# Reading a nanobody's predicted grip on an M23 family metallopeptidase, one mutation at a time

Target, a bacterial M23 family metallopeptidase (possibly a single domain of it): MRRRFCRCVLVCVLLTWADPRVVRASCGLNLPPRSTILNEFRRPPCPRCAGQRGIDYATSAGSELVSVARGRVSFAGQVAGTLYVVIDTGSVRVTHGGLQSISVETGEMVAVGQAVGTAGPVTYIGVRRGDWYVDPLACGVRRTRLVAEGDRDPHR

Starting binder, a nanobody numbered sequentially along the chain: QVQLQESGGGLVQAGGSLRLSCAVSGSISSIIGVGWYRQAPGKQREFVASIDFTGYTSYRDSVKGRFTISRDNAKNTVYLQMNSLKPEDTAVYYCNAEYLTGPFFGYSEDYWGQGTQVTVSS

Here is the predicted structure of the unmutated complex.
Amino acid sequence: MRRRFCRCVLVCVLLTWADPRVVRASCGLNLPPRSTILNEFRRPPCPRCAGQRGIDYATSAGSELVSVARGRVSFAGQVAGTLYVVIDTGSVRVTHGGLQSISVETGEMVAVGQAVGTAGPVTYIGVRRGDWYVDPLACGVRRTRLVAEGDRDPHR
Amino acid sequence: QVQLQESGGGLVQAGGSLRLSCAVSGSISSIIGVGWYRQAPGKQREFVASIDFTGYTSYRDSVKGRFTISRDNAKNTVYLQMNSLKPEDTAVYYCNAEYLTGPFFGYSEDYWGQGTQVTVSS
Repeated sequence: MRRRFCRCVLVCVLLTWADPRVVRASCGLNLPPRSTILNEFRRPPCPRCAGQRGIDYATSAGSELVSVARGRVSFAGQVAGTLYVVIDTGSVRVTHGGLQSISVETGEMVAVGQAVGTAGPVTYIGVRRGDWYVDPLACGVRRTRLVAEGDRDPHR
Repeated sequence: QVQLQESGGGLVQAGGSLRLSCAVSGSISSIIGVGWYRQAPGKQREFVASIDFTGYTSYRDSVKGRFTISRDNAKNTVYLQMNSLKPEDTAVYYCNAEYLTGPFFGYSEDYWGQGTQVTVSS
């Protein structure tokens, strides 16, 4: 009688690497509904060209704005007349912009879905890996994705 | 309309130091990041260092520990302190400013300076 112990071990090992379509992404985000997108991410097509370096969303002004990521608040304040909160996840920096008010402080740890302030009528989500802008939608599914980390390009 | 004026380039022996300056003027309230890129002859332009509106700094791996980017908000000037220079650091160094052209963080474009030559002799 052959012991079935070796077959159970092989089956368990095979179940741990199943999907050959695995896309390597290190930035899972709980993004707002795609139906609320006003401006999609669009990398600049040339070195002196403008681009959309994040996503603008329609929001209900005065409503609670929640973090799309878990991490440490690395910035909370005003820049160019607009309120921002930046969340450092350890792998990417996630910028929330277009806030009407801020309810968190620099250094605070936040969870996904934790309030960080109140929304303006349009809010922004941007994602950076180092100096590279990443399309937030590449982080918007709860699975591993291949993210283009290419050479550091002047129209990043 | 943003204007970038680079200075501080020159000839230096290996192991020496230079400090590059990028003075930013014009509509500066919409600048959300400033960085340095470099291009050697026959090579593609490459990232060196950046500092954004939050004060976050990023560096190319080959310059970490030798180069330091900093900002003087009173002078609207960004500096690149380059220490322990090597012949492979020889390039034209360009200041870059990311300028917000829409109502929020989503729509921006890059402005480039004319470049300043850095030459490191062996």

Every structure and binding result below comes from a computer model; none has been measured in a laboratory.

Trial 1. Q: Would the Glu98→Ala variant hurt the binder's grip on the target?

A: Yes, it is predicted to weaken binding sharply, and the baseline stays as it was. In the baseline, Glu98 sits in CDR3 and forms salt bridges with the target's Arg53 and Arg156, while also packing against and hydrogen bonding to Tyr133. Alanine has neither the charge nor the size to replace these, which probably explains the loss. The model finds no reliable placement for the variant.

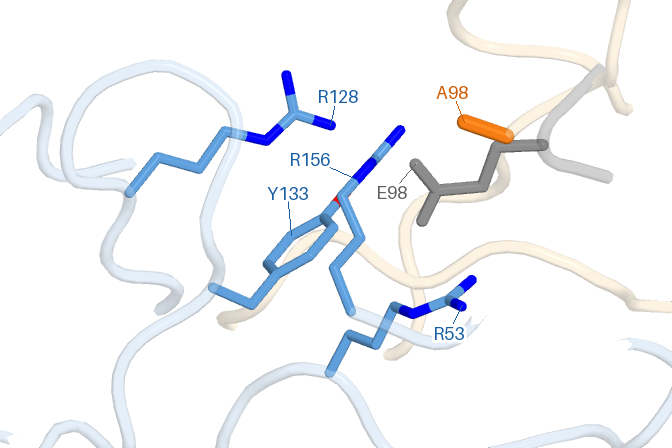
Glu98→Ala in close-up, with the old side chain in gray, the new one in orange and target residues Arg53, Arg128, Tyr133 and Arg156 in blue. Each close-up shows one of several predicted models, with close polar atoms joined by dashes; the text counts only contacts that most of the models share.

Trial 2. Q: For a short answer, what is the expected effect of combining Glu98→Trp with Phe104→Met?

A: Binding is expected to drop sharply, so the baseline is unchanged. Glu98 again starts with its salt bridges to target Arg53 and Arg156, and Phe104, also in CDR3, packs on target Val122. Tryptophan is large but carries no negative charge for those arginines, a likely handicap. The variant's own contacts can't be read with confidence, and the pair doesn't show how much Phe104→Met contributes.

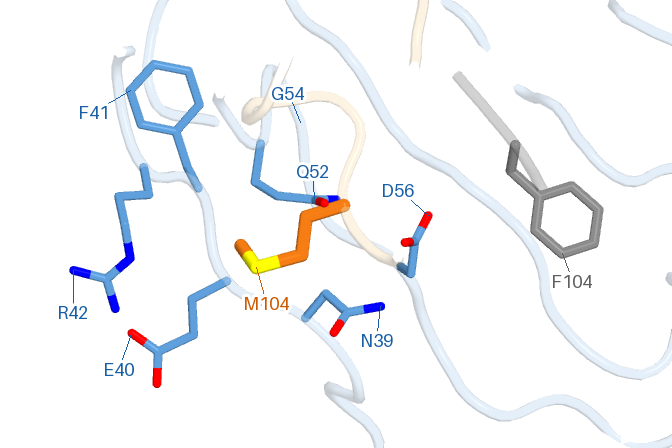
Phe104→Met, with the variant laid onto the earlier design's pose, near target residues Asn39, Glu40, Phe41, Arg42, Gln52, Gly54 and Asp56.

Trial 3. Q: Could Ser58→Asn together with Tyr107→Trp boost the binder's affinity for the target?

A: No, the pair is predicted to reduce binding, by a plain but not extreme margin, and the baseline is kept. Ser58 in CDR2 only grazes target Arg93, Gly130 and Asp131, whereas Asn58 packs on Asp131. In CDR3, Trp107 rests on the same target residues as Tyr107 did: Ala50, Gly51 and Gln52. The contacts therefore don't explain the decline, and neither mutation can be singled out.

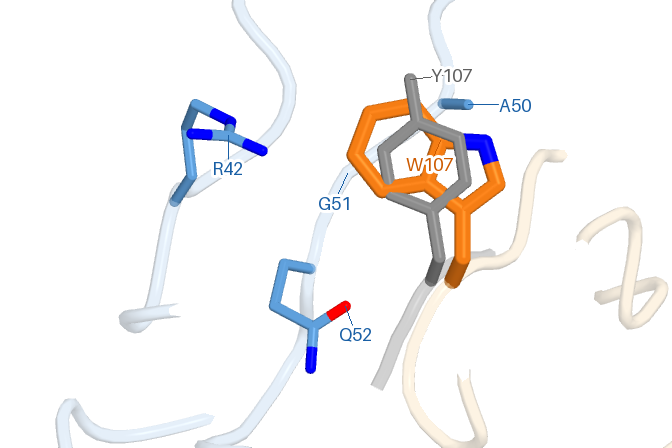
Tyr107→Trp beside target residues Arg42, Ala50, Gly51 and Gln52.

Trial 4. Q: Would a variant with Thr54→Lys and Ser108→Glu hurt the binder's grip?

A: Yes, predicted binding falls sharply, and the baseline stands. Thr54 in CDR2 packs on target Phe75. Ser108 in CDR3 shares a backbone-to-backbone hydrogen bond with target Gly51 and also hydrogen bonds to Arg53. Both new side chains are larger and charged, which may suit these spots poorly. With no dependable pose for the double variant, the blame can't be divided.

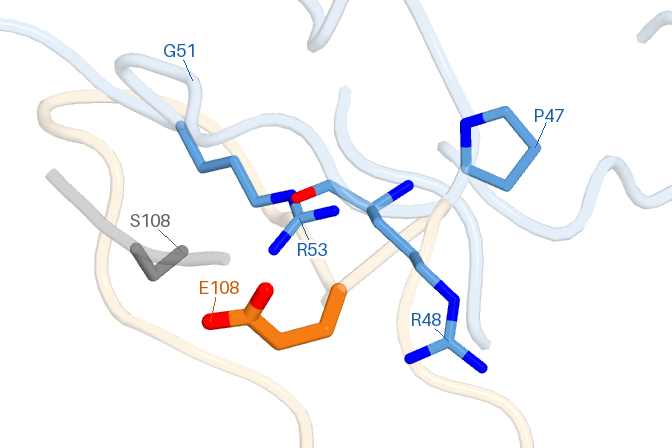
Ser108→Glu, with the variant laid onto the earlier design's pose, near target residues Pro47, Arg48, Gly51 and Arg53.

Trial 5. Q: In brief, what is the expected effect of Tyr56→Asn on binding?

A: It is expected to diminish binding severely, leaving the baseline in place. Tyr56, in CDR2, packs its aromatic side chain against target Arg93. Asparagine is smaller and has no ring, so it probably can't cover the arginine as well. The model offers no trustworthy pose for the variant, so what Asn56 would touch instead remains unknown.

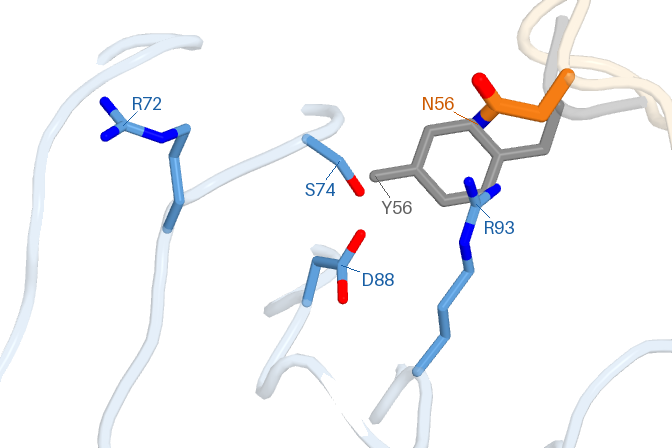
Tyr56→Asn with target residues Arg72, Ser74, Asp88 and Arg93.

Trial 6. Q: Could Thr54→Val, on its own, boost the binder's affinity?

A: No, it is predicted to reduce binding by a large margin, and the baseline is retained. Thr54 packs on target Phe75. Valine is close to threonine in size but lacks its hydroxyl group, so a greasier side chain might have seemed compatible with a phenylalanine. The starting contacts don't explain why the change costs so much, and the variant's position is too uncertain to help.

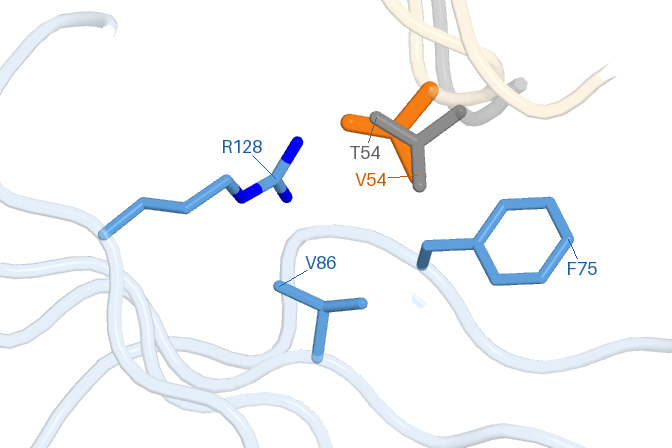
Thr54→Val with target residues Phe75, Val86 and Arg128.

Trial 7. Q: Would the Phe53→Tyr variant hurt the binder's hold on the target?

A: Yes, the model predicts much weaker binding, and the baseline carries on unchanged. Phe53 in CDR2 packs on target Phe75, Val79 and Tyr84, a largely hydrophobic group. Tyrosine keeps the ring but adds a polar hydroxyl, which may be unwelcome in such surroundings. That remains an inference, because the variant has no clearly resolved pose.

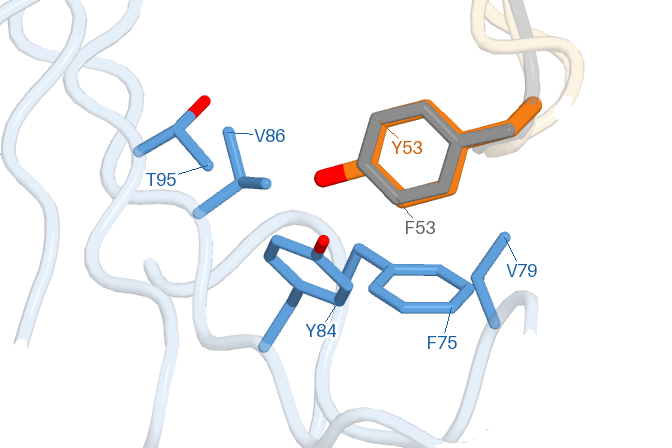
Phe53→Tyr, with the variant laid onto the earlier design's pose, near target residues Phe75, Val79, Tyr84, Val86 and Thr95.

Trial 8. Q: A short answer, please: what should Asp110→Gln do to binding?

A: It is expected to diminish binding strongly, so the baseline doesn't move. Asp110, near the end of CDR3, forms a salt bridge with target Arg53. Gln110 makes only slight contact with the target's Pro47, Arg48, Asp153, Pro154 and His155. Glutamine is polar but neutral, so the loss of the charge pairing is a reasonable explanation.

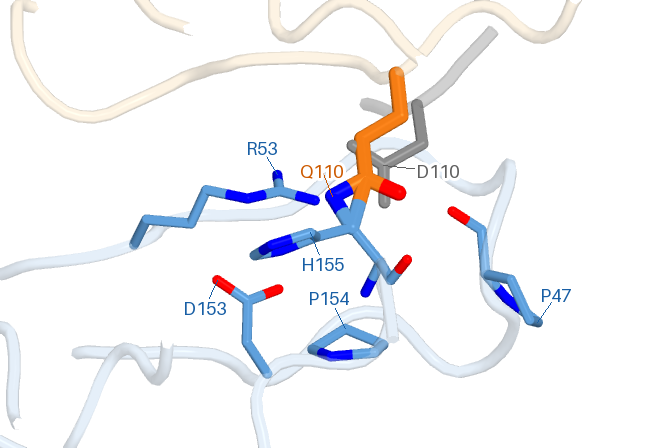
Asp110→Gln with target residues Pro47, Arg53, Asp153, Pro154 and His155.

Trial 9. Q: Could Glu98→Gln plus Tyr107→Thr strengthen the binder's attachment?

A: No, the combination is predicted to weaken binding sharply, and the baseline remains. Glu98 holds target Arg53 and Arg156 through salt bridges, while Tyr107 packs on Ala50, Gly51 and Gln52. Glutamine nearly matches glutamate in size but lacks its charge, and threonine is much smaller than tyrosine. Either change could plausibly hurt; the trial doesn't separate them, and the new contacts are unresolved.

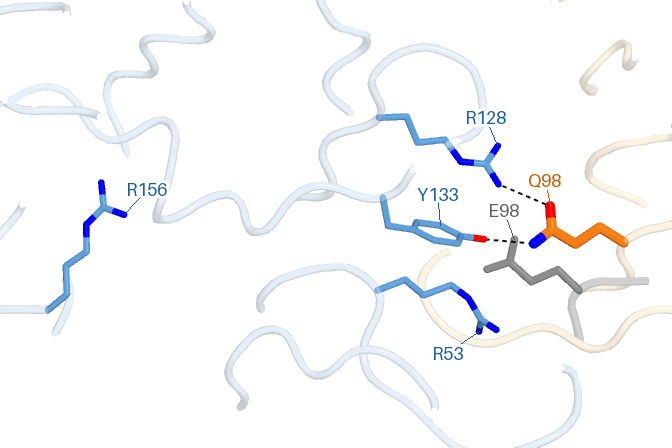
Glu98→Gln with target residues Arg53, Arg128, Tyr133 and Arg156.

Trial 10. Q: Would a variant carrying Ser30→Gly and Phe105→Leu lose some of its grip?

A: No, predicted binding improves, and this double variant becomes the new baseline. Ser30 in CDR1 has no steady target contact, and Gly30 merely brushes Ala80. In CDR3, Phe105 packs on target Tyr124; Leu105 packs on Val122, Thr123 and Tyr124, and its backbone hydrogen bonds to Asp56. The backbone of neighboring Gly106 also gains a hydrogen bond to Asp56. The wider contact around Leu105 may help, but the two mutations are not tested apart.

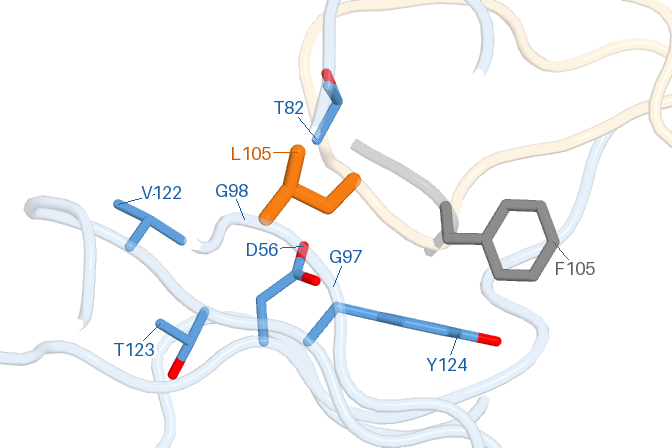
Phe105→Leu with target residues Asp56, Thr82, Gly97, Gly98, Val122, Thr123 and Tyr124.

Trial 11. Q: What effect is expected from Thr54→Met and Glu98→Trp on the new baseline?

A: Binding is expected to fall sharply, so the baseline from trial 10 is kept. Thr54 still packs on target Phe75, and Glu98 still pairs with Arg53 and contacts Tyr133. Trp98 gives up the negative charge that pairs with Arg53, a probable weakness. The variant's pose is unreliable, and the share owed to Thr54→Met is unknown.

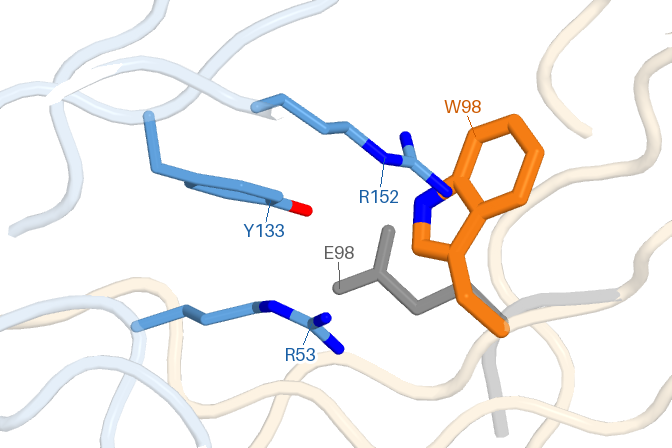
Glu98→Trp, with the variant laid onto the earlier design's pose, near target residues Arg53, Tyr133 and Arg152.

Trial 12. Q: Could Leu100→Val with Gly106→Ala boost the binder's affinity?

A: Yes, the pair is predicted to boost binding, and it becomes the new baseline. Both residues lie in CDR3. Val100 touches target Val79 and Ala80 only lightly, much as Leu100 did with Ala80 and Tyr84. Ala106 loses Gly106's backbone hydrogen bonds to Arg53 and Asp56. The whole pose shifts, however: Ser29 gains a backbone-to-backbone hydrogen bond with target Ala80, Phe47 moves from Asp131 to His155, and Tyr56 adds packing on Gly130, while Glu98 loses Tyr133. The gain may come from this rearrangement, but neither mutation can claim it.

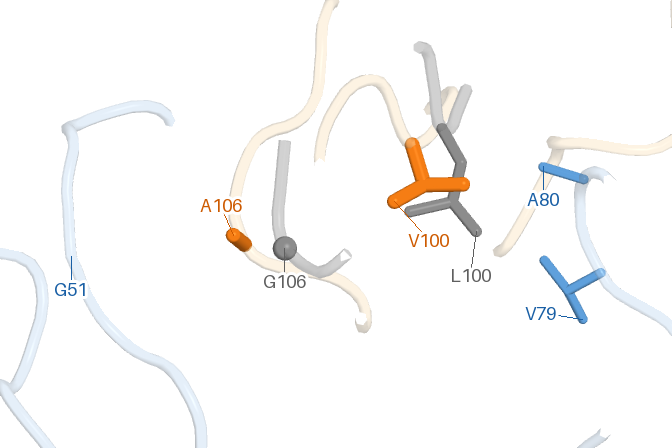
Gly106→Ala and Leu100→Val, with the old binder laid onto the new pose, near target residues Gly51, Val79 and Ala80.

Trial 13. Q: Would Val100→Leu and Ala106→Thr together hurt the binder's grip?

A: Yes, predicted binding weakens greatly, and the trial 12 baseline holds. Leu100 packs on target Tyr84, and Thr106 hydrogen bonds to Gln52 and Asp56 while packing on Asp56 and Tyr124. Those local gains accompany another shift in pose, which costs Ser29 its hydrogen bond with Ala80 and Ser58 its hydrogen bond to Asp131. These losses may matter more, but the contacts don't settle it.

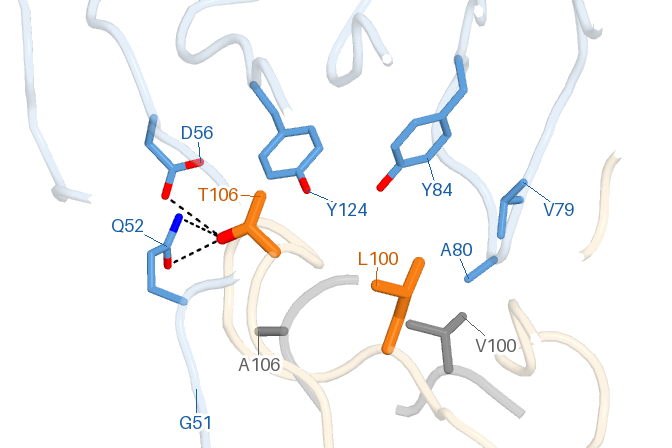
Ala106→Thr and Val100→Leu with target residues Gly51, Gln52, Asp56, Val79, Ala80, Tyr84 and Tyr124.

Trial 14. Q: Put briefly, what is Glu109→Arg expected to do to binding?

A: It is expected to diminish binding sharply, and the baseline stays put. Glu109 in CDR3 has only a light contact with target Arg48, and Arg109 has the same. The contacts hardly change, but the charge does: a positive side chain now sits near a positive target residue. Repulsion between them is a likely contributor.

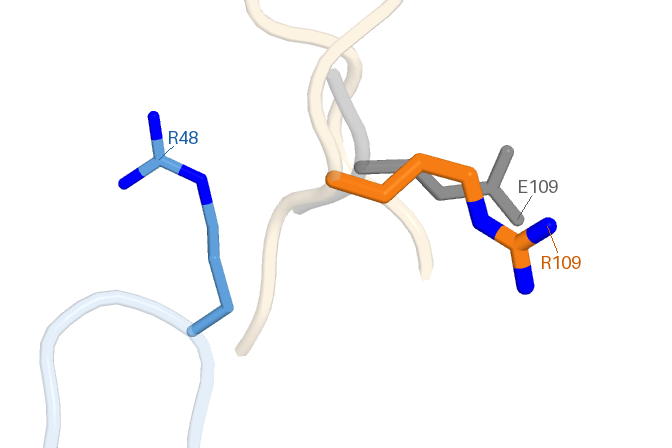
Glu109→Arg with target residue Arg48.

Trial 15. Q: Could Leu105→Met alongside Glu109→Tyr improve the binder's affinity?

A: No, the pair is predicted to lower binding by a large margin, so the baseline is unchanged. Leu105 packs on target Tyr84; Met105 instead packs on Gly97, Gly98, Thr123 and Tyr124, with a backbone hydrogen bond to Asp56. Tyr109 packs on Arg48, Cys49 and Ala50. Yet the pose shifts, and Phe53 and Thr54 both lose their packing on target Val86. Added contacts at the mutated positions evidently don't guarantee a better prediction, and the two effects can't be separated.

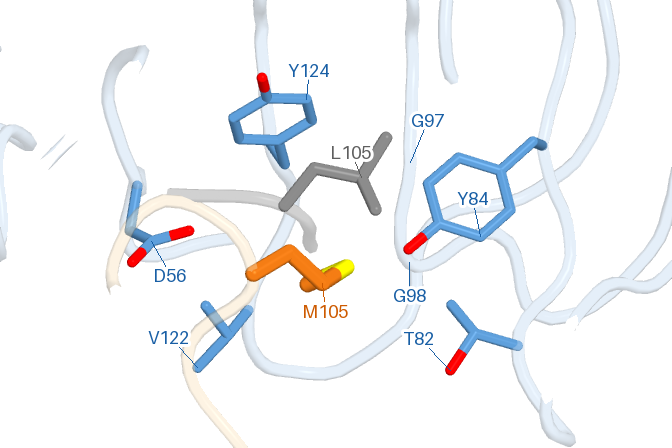
Leu105→Met, with the old binder laid onto the new pose, near target residues Asp56, Thr82, Tyr84, Gly97, Gly98, Val122 and Tyr124.

Trial 16. Q: Would the Leu105→Phe variant hurt the binder's hold on the target?

A: No, it is predicted to improve binding, and it becomes the baseline. This restores the original residue at 105, now in a changed setting. Leu105 packs on target Tyr84, whereas Phe105 packs on both Tyr84 and Tyr124, and its backbone hydrogen bonds to Arg53. Pro103 gains packing on Thr82, and Phe104 on Tyr84. Glu98 and Ser108 lose their bonds to Arg53, but the broader aromatic packing may compensate.

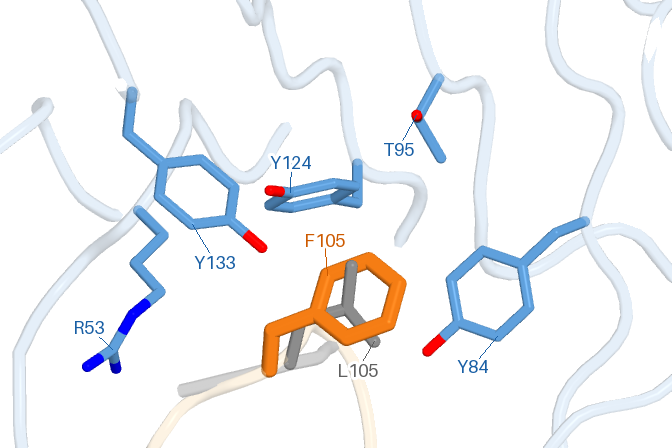
Leu105→Phe with target residues Arg53, Tyr84, Thr95, Tyr124 and Tyr133.

The design from trial 16 is the overall best, with predicted binding far better than the start's. It differs from the starting binder by Ser30→Gly, Leu100→Val and Gly106→Ala.

Final binder: QVQLQESGGGLVQAGGSLRLSCAVSGSISGIIGVGWYRQAPGKQREFVASIDFTGYTSYRDSVKGRFTISRDNAKNTVYLQMNSLKPEDTAVYYCNAEYVTGPFFAYSEDYWGQGTQVTVSS

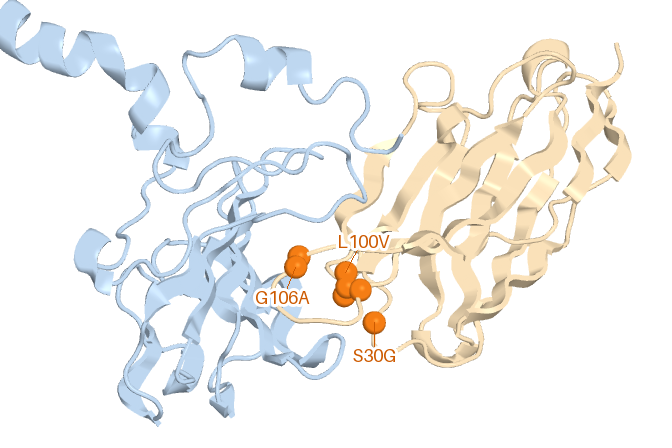
The whole final complex, with the target in pale blue, the binder in pale orange and the side chains that differ from the start as orange spheres.

## What this target wants from a binder

The predictions favor negative charge facing the target's arginines. Asp110 and Glu98 both pair with Arg48 in the final model, and the neutral replacements tried at either position are predicted to be much worse, though some at 98 came in pairs. Asp52 pairs with Arg93 and Arg128 in both the starting and final models, though it was never mutated. At 109, avoid positive charge: arginine alone is predicted to be costly.

CDR2 appears to allow little change. The predictions favor phenylalanine over tyrosine at 53, against a mostly hydrophobic group of target residues, and tyrosine over asparagine at 56, to cover Arg93. They also favor keeping threonine at 54: valine alone scores much worse, as do lysine and methionine in company, for reasons the contacts leave open.

In CDR3, position 105 favors a hydrophobic side chain, with phenylalanine ahead of leucine in the final setting. Methionine there was tried only alongside Glu109→Tyr, so its case is unsettled. Phe104 ends up packed against several target residues, including Val122 and Tyr124, which argues for keeping it, although its one replacement was also part of a pair. Valine at 100 and alanine at 106 look favorable together, and leucine with threonine looks much worse, but the separate contributions are unknown.